Substitutions in a minibinder against a Thermanaeromonas DUF370 protein

The target was the DUF370 domain-containing protein from Thermanaeromonas.

Target sequence: MYLHIGGEIVIPLREIVAILDYEKALRSPANKEFLSSKAKAPQGVKSCIVTKDNKVFYSPISSLTLARRAESFTHRYIAAENYL

Starting binder sequence: MSKKEKKEEIKKELLSILSEEEGEESAEEAAASSALAEAITPALEALLEGFAEVANPDLSDFSPETQRKIKEVFIKAKKLLQ

A model of the two together, with the target as the first chain:
Amino acid sequence: MYLHIGGEIVIPLREIVAILDYEKALRSPANKEFLSSKAKAPQGVKSCIVTKDNKVFYSPISSLTLARRAESFTHRYIAAENYL
Amino acid sequence: MSKKEKKEEIKKELLSILSEEEGEESAEEAAASSALAEAITPALEALLEGFAEVANPDLSDFSPETQRKIKEVFIKAKKLLQ
Repeated sequence: MYLHIGGEIVIPLREIVAILDYEKALRSPANKEFLSSKAKAPQGVKSCIVTKDNKVFYSPISSLTLARRAESFTHRYIAAENYL
Repeated sequence: MSKKEKKEEIKKELLSILSEEEGEESAEEAAASSALAEAITPALEALLEGFAEVANPDLSDFSPETQRKIKEVFIKAKKLLQ
């Protein structure tokens, strides 16, 4: 099961830890520190995908949209907020 | 107890769970679990701040008991935001 994040890039769902809103993540001290150690985001990025090997992938697709795509393949242990 | 205090308790619970998992292992196994722990900590922080959607991640680098405890922490965080 794979998540398409744009630009013909796919990530295995089992590798995904979190999908962050990019702009809001930069406002959080912990997330800003985490992201500062990663590659610089290109223009137009809306979301960051954090994987279990501690890597970040950037996507022009919103975190809400990517989460809805991922939810169709997985059980929701914390996904109640995804049905807003 | 305030939401701010509850969020801090949840963060402390995660850190406690992750510290218990770091037993003596090979360098390769320690690197894998450390990378996952480093990714999970900011993910919980982002969830508590309301700007992350967290998928059901593969936690197989942790013991089954630790996997269950981490999942419960994220469920607590989600419920707190409701």

All structures and outcomes here were computed, and none was confirmed by experiment.

Round 1. L81D put a negative charge in the binder's third helix, where the leucine had no consistent contact with the target. The variant was predicted to perform on par with the starting design, which stayed in place. The aspartate found no lasting partner either, although binder E53 picked up a contact with target L64. Position 81 probably lay too far outside the interface for this swap to matter.

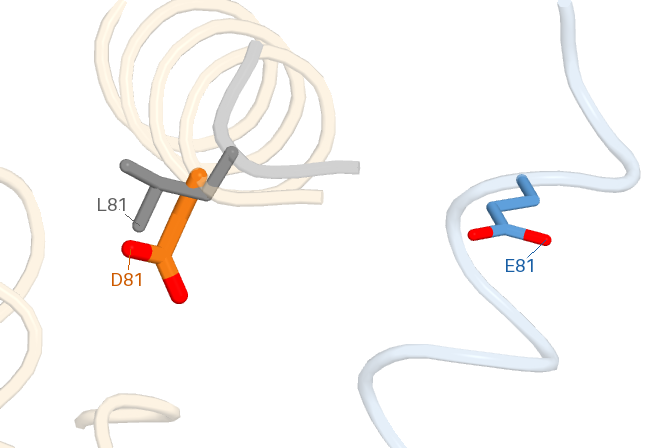
L81D near target E81, with the old side chain in gray, the new one in orange and target residues in blue. In every panel, a dashed line is a polar contact in that particular model; the text counts only contacts that most of the models share.

Round 2. S60P changed a binder loop serine that only grazed target K52. Binding was expected to decrease, and the substitution was dropped. The complex could not be modelled with confidence. Proline restricts the backbone and lacks an amide hydrogen, so it may have distorted the loop from which binder D58 and D61 formed salt bridges with target K52.

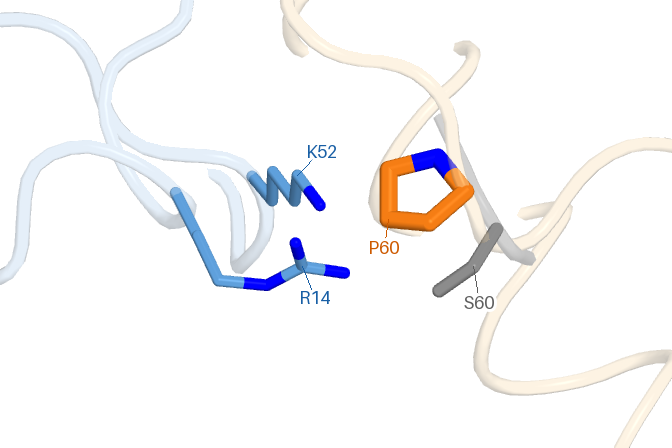
S60P with target R14 and K52.

Round 3. E38Y/L47M altered the binder's second helix, where E38 hydrogen-bonded to target N54 and L47 had no regular target contact. The predicted outcome was a decline, so neither was kept. No reliable binding arrangement emerged. Replacing the glutamate with a bulky ring could have cost the hydrogen bond, but the methionine's share of the effect could not be separated out.

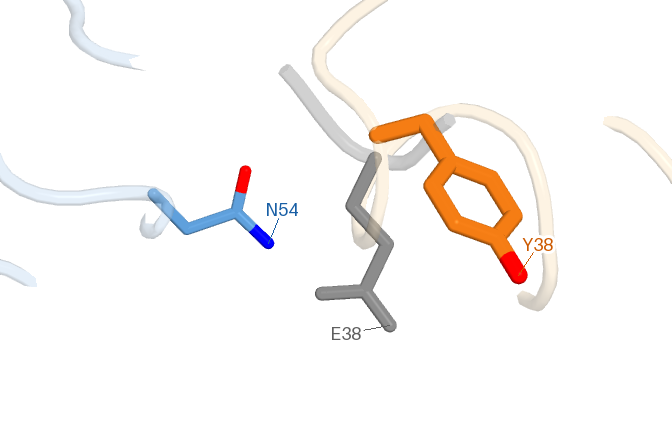
E38Y with target N54.

Round 4. L47R changed that same leucine alone, again at a position with no stable hold on the target. It appeared detrimental to predicted binding and was set aside. The binder's placement became uncertain, and the leucine's target contacts offered no explanation. It may have supported the binder's own hydrophobic packing, a job that a charged arginine does poorly.

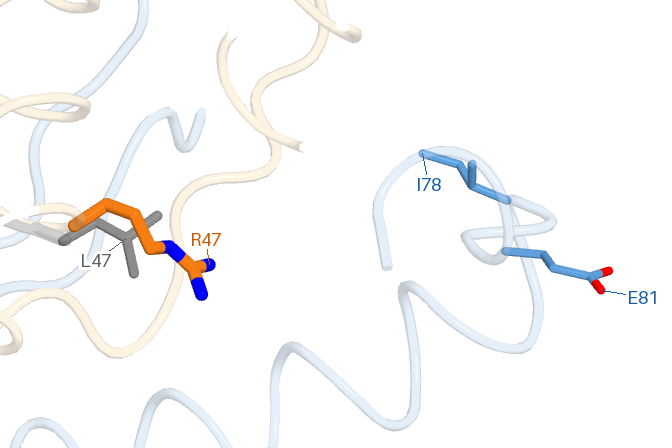
L47R with target I78 and E81.

Round 5. A39Y enlarged a second-helix alanine that lightly touched target V17, V50, T51 and N54. The variant was predicted to perform worse than the best design so far and was discarded. It gave no dependable model of the complex. With the target already close around a methyl group, there was probably no room for a tyrosine ring.

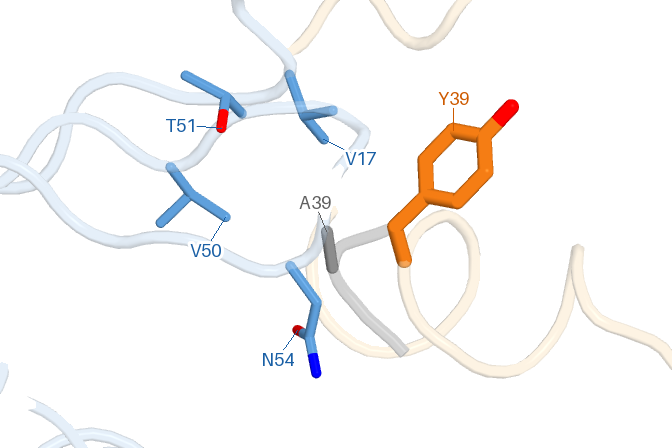
A39Y with target V17, V50, T51 and N54.

Round 6. L36M replaced a second-helix leucine that packed against target K52 and shared a backbone hydrogen bond with it. Binding was expected to weaken, so the leucine stayed. The prediction did not settle on a convincing interface. Methionine is also hydrophobic, but it is unbranched and more flexible, which suggested that leucine's shape mattered against the lysine's hydrocarbon stem.

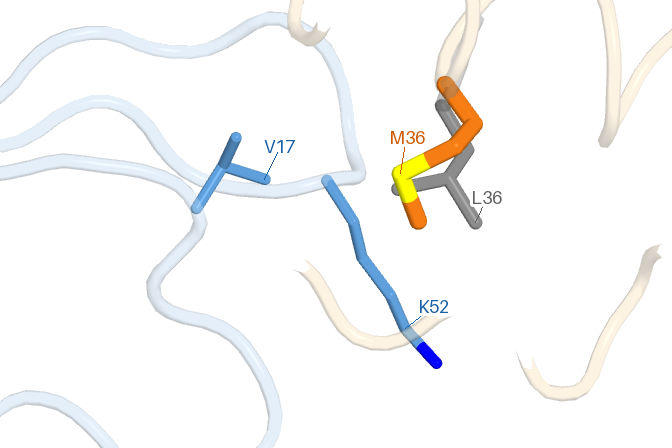
L36M with target V17 and K52.

Round 7. P57G removed a binder loop proline that rested on target V17. The computed result was a decline in binding, and the glycine was not retained. How this variant would dock was unclear. Glycine offers no side chain for the valine to pack against, and it probably also loosened the backbone just before binder D58, which engaged target R14 and K52.

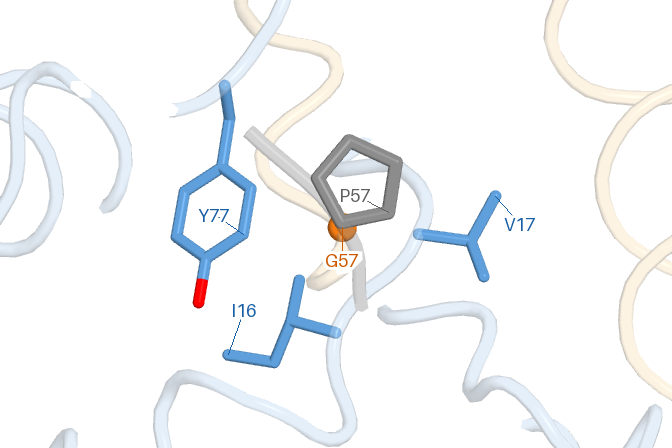
P57G with target I16, V17 and Y77.

Round 8. A43G took the methyl group from a second-helix residue that brushed target V17 and A18. It appeared unfavorable for predicted binding, leaving the starting design still ahead. No trustworthy bound structure was obtained. Glycine is a much poorer helix former than alanine, so a less stable helix could have compounded the loss of a little hydrophobic contact.

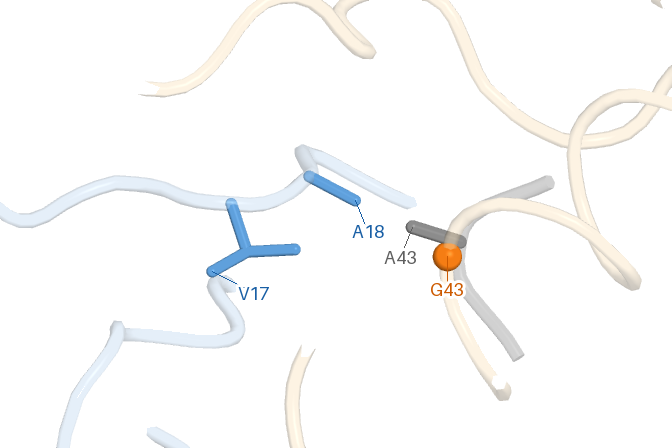
A43G with target V17 and A18.

Round 9. F74K/I75V changed neighboring residues of the binder's third helix, both in marginal contact with target I78. The variant was predicted to perform worse than the best design so far and was not pursued. Its position on the target was poorly defined. Both substitutions removed hydrophobic bulk and one added charge, possibly unsettling the binder's fold, but neither was tested alone.

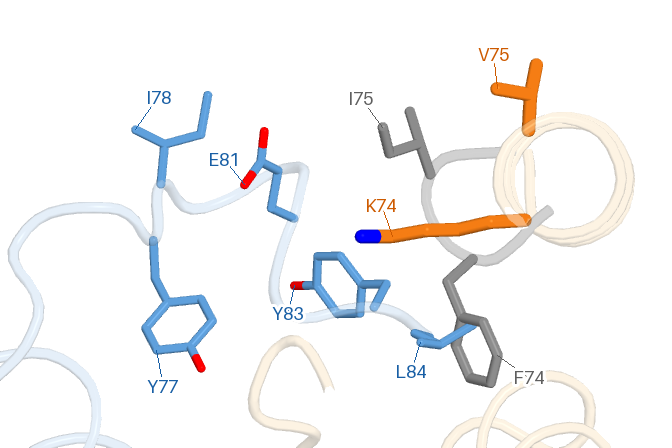
F74K/I75V with target Y77, I78, E81, Y83 and L84.

Round 10. E53F changed a residue in the binder's short strand, where the glutamate made a backbone hydrogen bond with target I19 and packed against target A67. Binding was expected to increase greatly, and this became the best design so far. The phenylalanine kept both interactions and also reached target Y83. Binder A55 gained a backbone hydrogen bond with target V17, and binder D58 gained one involving the backbone with target K52. An aromatic ring likely suited this largely nonpolar surface better than a carboxylate did, and may have helped seat the strand.

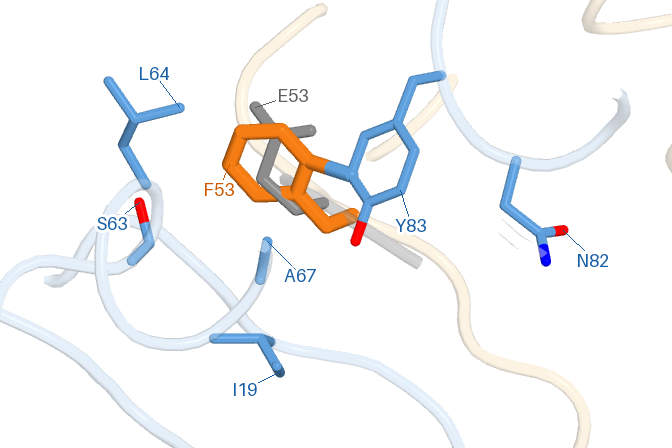
E53F with target I19, S63, L64, A67, N82 and Y83.

Round 11. A39F/V54T was made on the E53F design. Binder A39 lightly touched target V17, V50, T51 and N54, while binder V54, in the strand, grazed target V17 and A18. The predicted outcome was a steep decline, and the pair was rejected. The model could not place the binder reliably. Crowding at position 39 would fit the tyrosine result in round 5, although putting a hydroxyl beside nonpolar residues at position 54 may also have contributed.

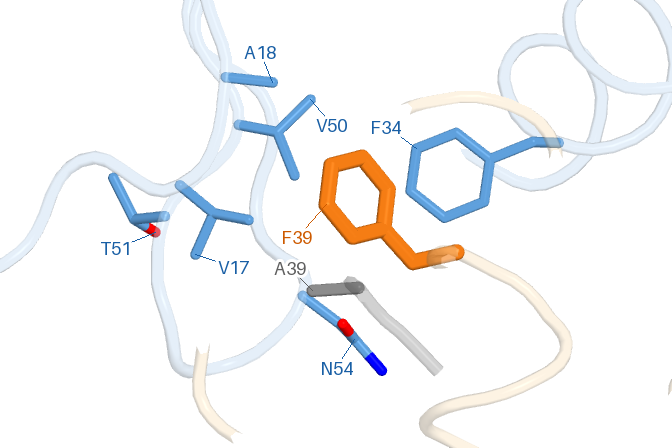
A39F, from A39F/V54T, with target V17, A18, F34, V50, T51 and N54.

Round 12. P42A/V54I combined a second-helix substitution with one in the strand. Binder P42 packed against target F34 and had a backbone-mediated hydrogen bond with target N31, while binder V54 only skimmed target V17 and A18. The pair appeared beneficial to predicted binding, and both were carried forward with E53F. The new residues kept essentially the same contacts, and binder A46 now packed against target L20. Removing a proline may have let the helix sit more comfortably, but this round alone could not assign the credit.

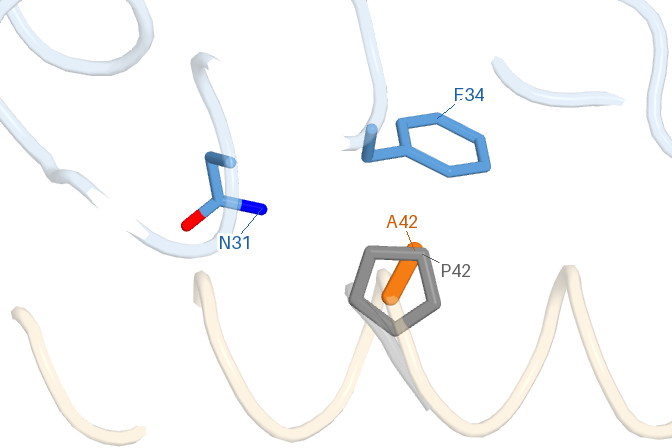
P42A, from P42A/V54I, with target N31 and F34.

Round 13. A35S/F53V changed second-helix A35, which lay against target D53, and the binder's strand phenylalanine. In the current model, that residue packed against target S63, L64 and A67 and kept its backbone hydrogen bond with target I19. The variant was predicted to perform far worse than the best design so far and was dropped. It yielded no well-defined complex. Valine suits strands but was plausibly too short to cover the same surface as the ring, though the serine could also have been responsible.

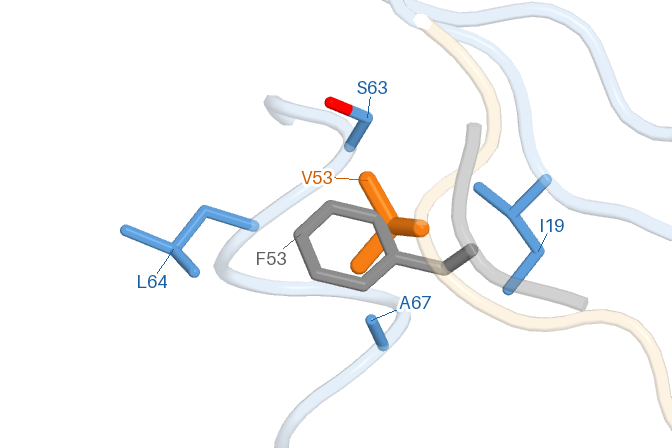
F53V, from A35S/F53V, with target I19, S63, L64 and A67.

Round 14. A43G was tried again, now on the E53F/P42A/V54I design, where the alanine still lightly touched target V17 and A18. Binding was expected to decrease, so the alanine was retained. This time the glycine could be seen grazing only target A18, while binder A39 packed against target V17 and binder D58 against target R14. Those gains evidently did not compensate. Similar results in both backgrounds suggested that the methyl group helped, through packing or helix stability.

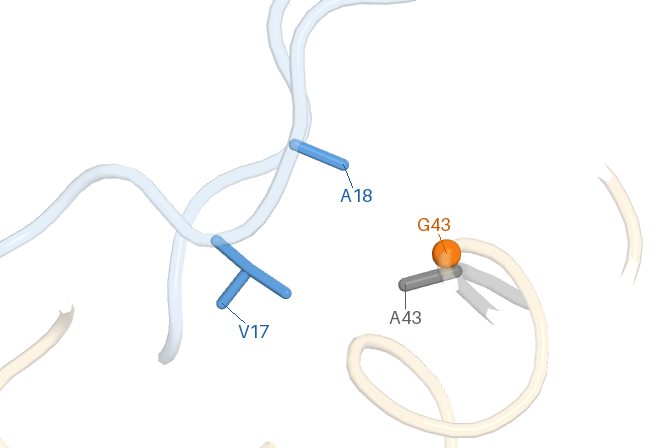
A43G with target V17 and A18.

Round 15. F51T shrank the loop residue just before the binder's strand. The phenylalanine packed against target L20, K24, A25, S28 and N31 and made a backbone hydrogen bond with target D21. The computed outcome was an improvement, and F51T joined the best design so far. Threonine kept the backbone bond and the packing against K24 and A25, and it hydrogen-bonded to N31. Elsewhere, binder A39, E49 and D58 gained packing against target N54, S28 and K52, respectively. Binder A42 lost its hydrogen bond with target N31, and binder D61 lost its salt bridge with target K52. A small side chain with a hydroxyl probably matched this fairly polar patch better than a large ring did.

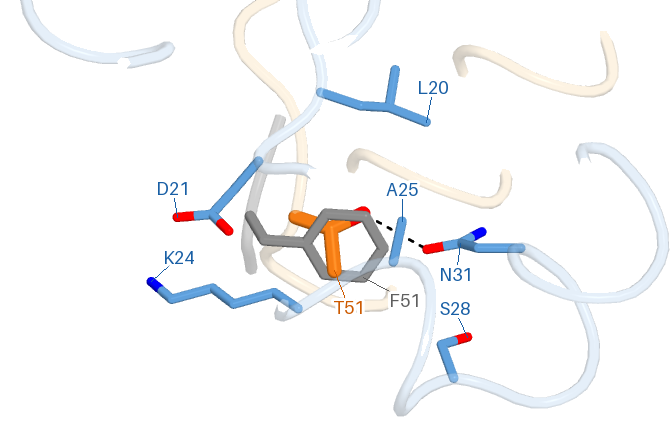
F51T with target L20, D21, K24, A25, S28 and N31.

Round 16. I54V restored the binder's original strand residue in place of an isoleucine that had only slight contact with target V17 and A18. It appeared inconsequential for predicted binding, so the isoleucine stayed. The valine packed against target L84, while binder E49 lost its contact with target S28. Either beta-branched hydrophobic residue seemed acceptable. That pointed to P42A as the likelier source of the gain in round 12, although the background now also included F51T.

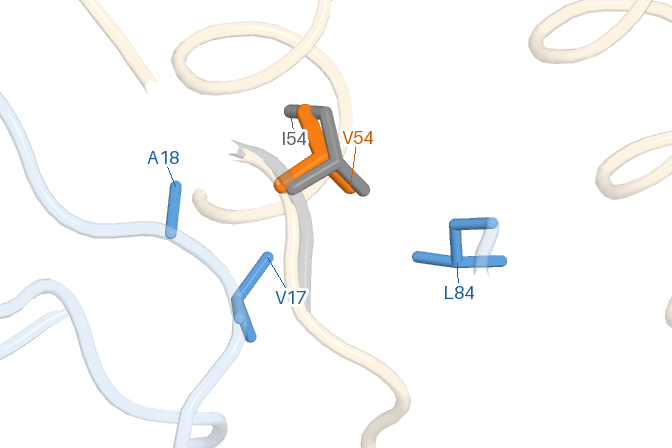
I54V with target V17, A18 and L84.

Round 17. E45Y/A46I enlarged adjacent residues in the binder's second helix, where E45 packed against target A30 and A46 against target L20. The variant was predicted to perform much worse than the best design so far, and neither substitution was kept. No credible docking arrangement was found. The added bulk may have held the helix away from the target, and isoleucine is also less favorable in helices than alanine, but the individual effects remained unresolved.

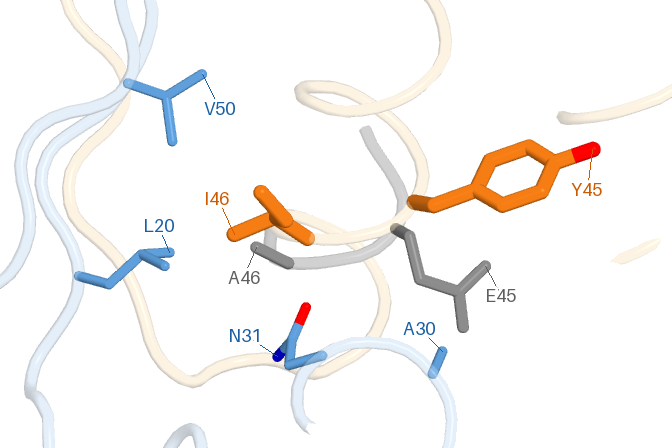
E45Y/A46I with target L20, A30, N31 and V50.

Round 18. L36F replaced the binder leucine that packed against target K52 and made a backbone hydrogen bond with it. Binding was expected to fall sharply, and the leucine was kept. The phenylalanine preserved both interactions and added packing against target V17. However, binder D58 lost its packing and its salt bridge with target K52, while binder D61 regained a salt bridge with that lysine. The ring may have disturbed the arrangement around K52. Together with L36M, this suggested that the site favored leucine's shape over hydrophobicity in general.

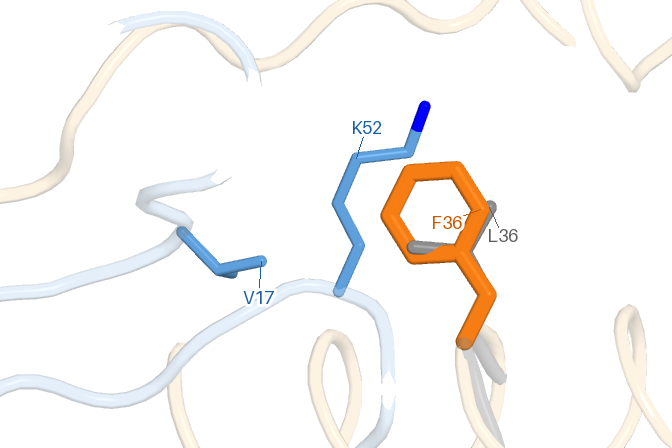
L36F with target V17 and K52.

The best design overall was the one from round 15, carrying P42A/F51T/E53F/V54I. It was predicted to bind far better than the starting design, and its interface was modelled with confidence.

Final binder sequence: MSKKEKKEEIKKELLSILSEEEGEESAEEAAASSALAEAITAALEALLEGTAFIANPDLSDFSPETQRKIKEVFIKAKKLLQ

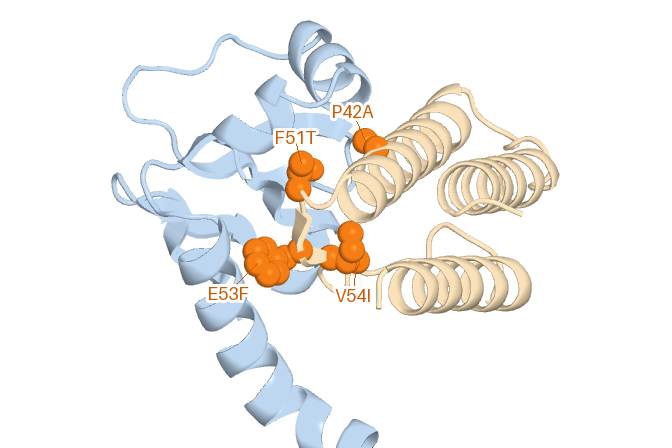
The whole final complex, with the target in pale blue, the binder in pale orange and the side chains that differ from the start as orange spheres.

For this target, the predictions favored a short binder strand and its flanking loops held by backbone hydrogen bonds, from binder T51, F53, A55 and D58 to target D21, I19, V17 and R14, respectively. Position 53 did best with an aromatic ring against target S63, L64 and A67, and position 51 with a small polar side chain able to bond to target N31. Position 54 accepted valine or isoleucine. Around target K52, the favored arrangement had leucine at binder position 36 and an aspartate salt bridge from position 58, with binder P57 resting on target V17 nearby.

Along the binder's second helix, the predictions favored alanines at 35, 39, 42, 43 and 46, with E38 bonding to target N54 and E45 lying against target A30, though several of these were only varied in pairs. They argued against aromatic rings at 36 or 39, methionine at 36, glycine at 43 or 57, arginine at 47 and proline at 60.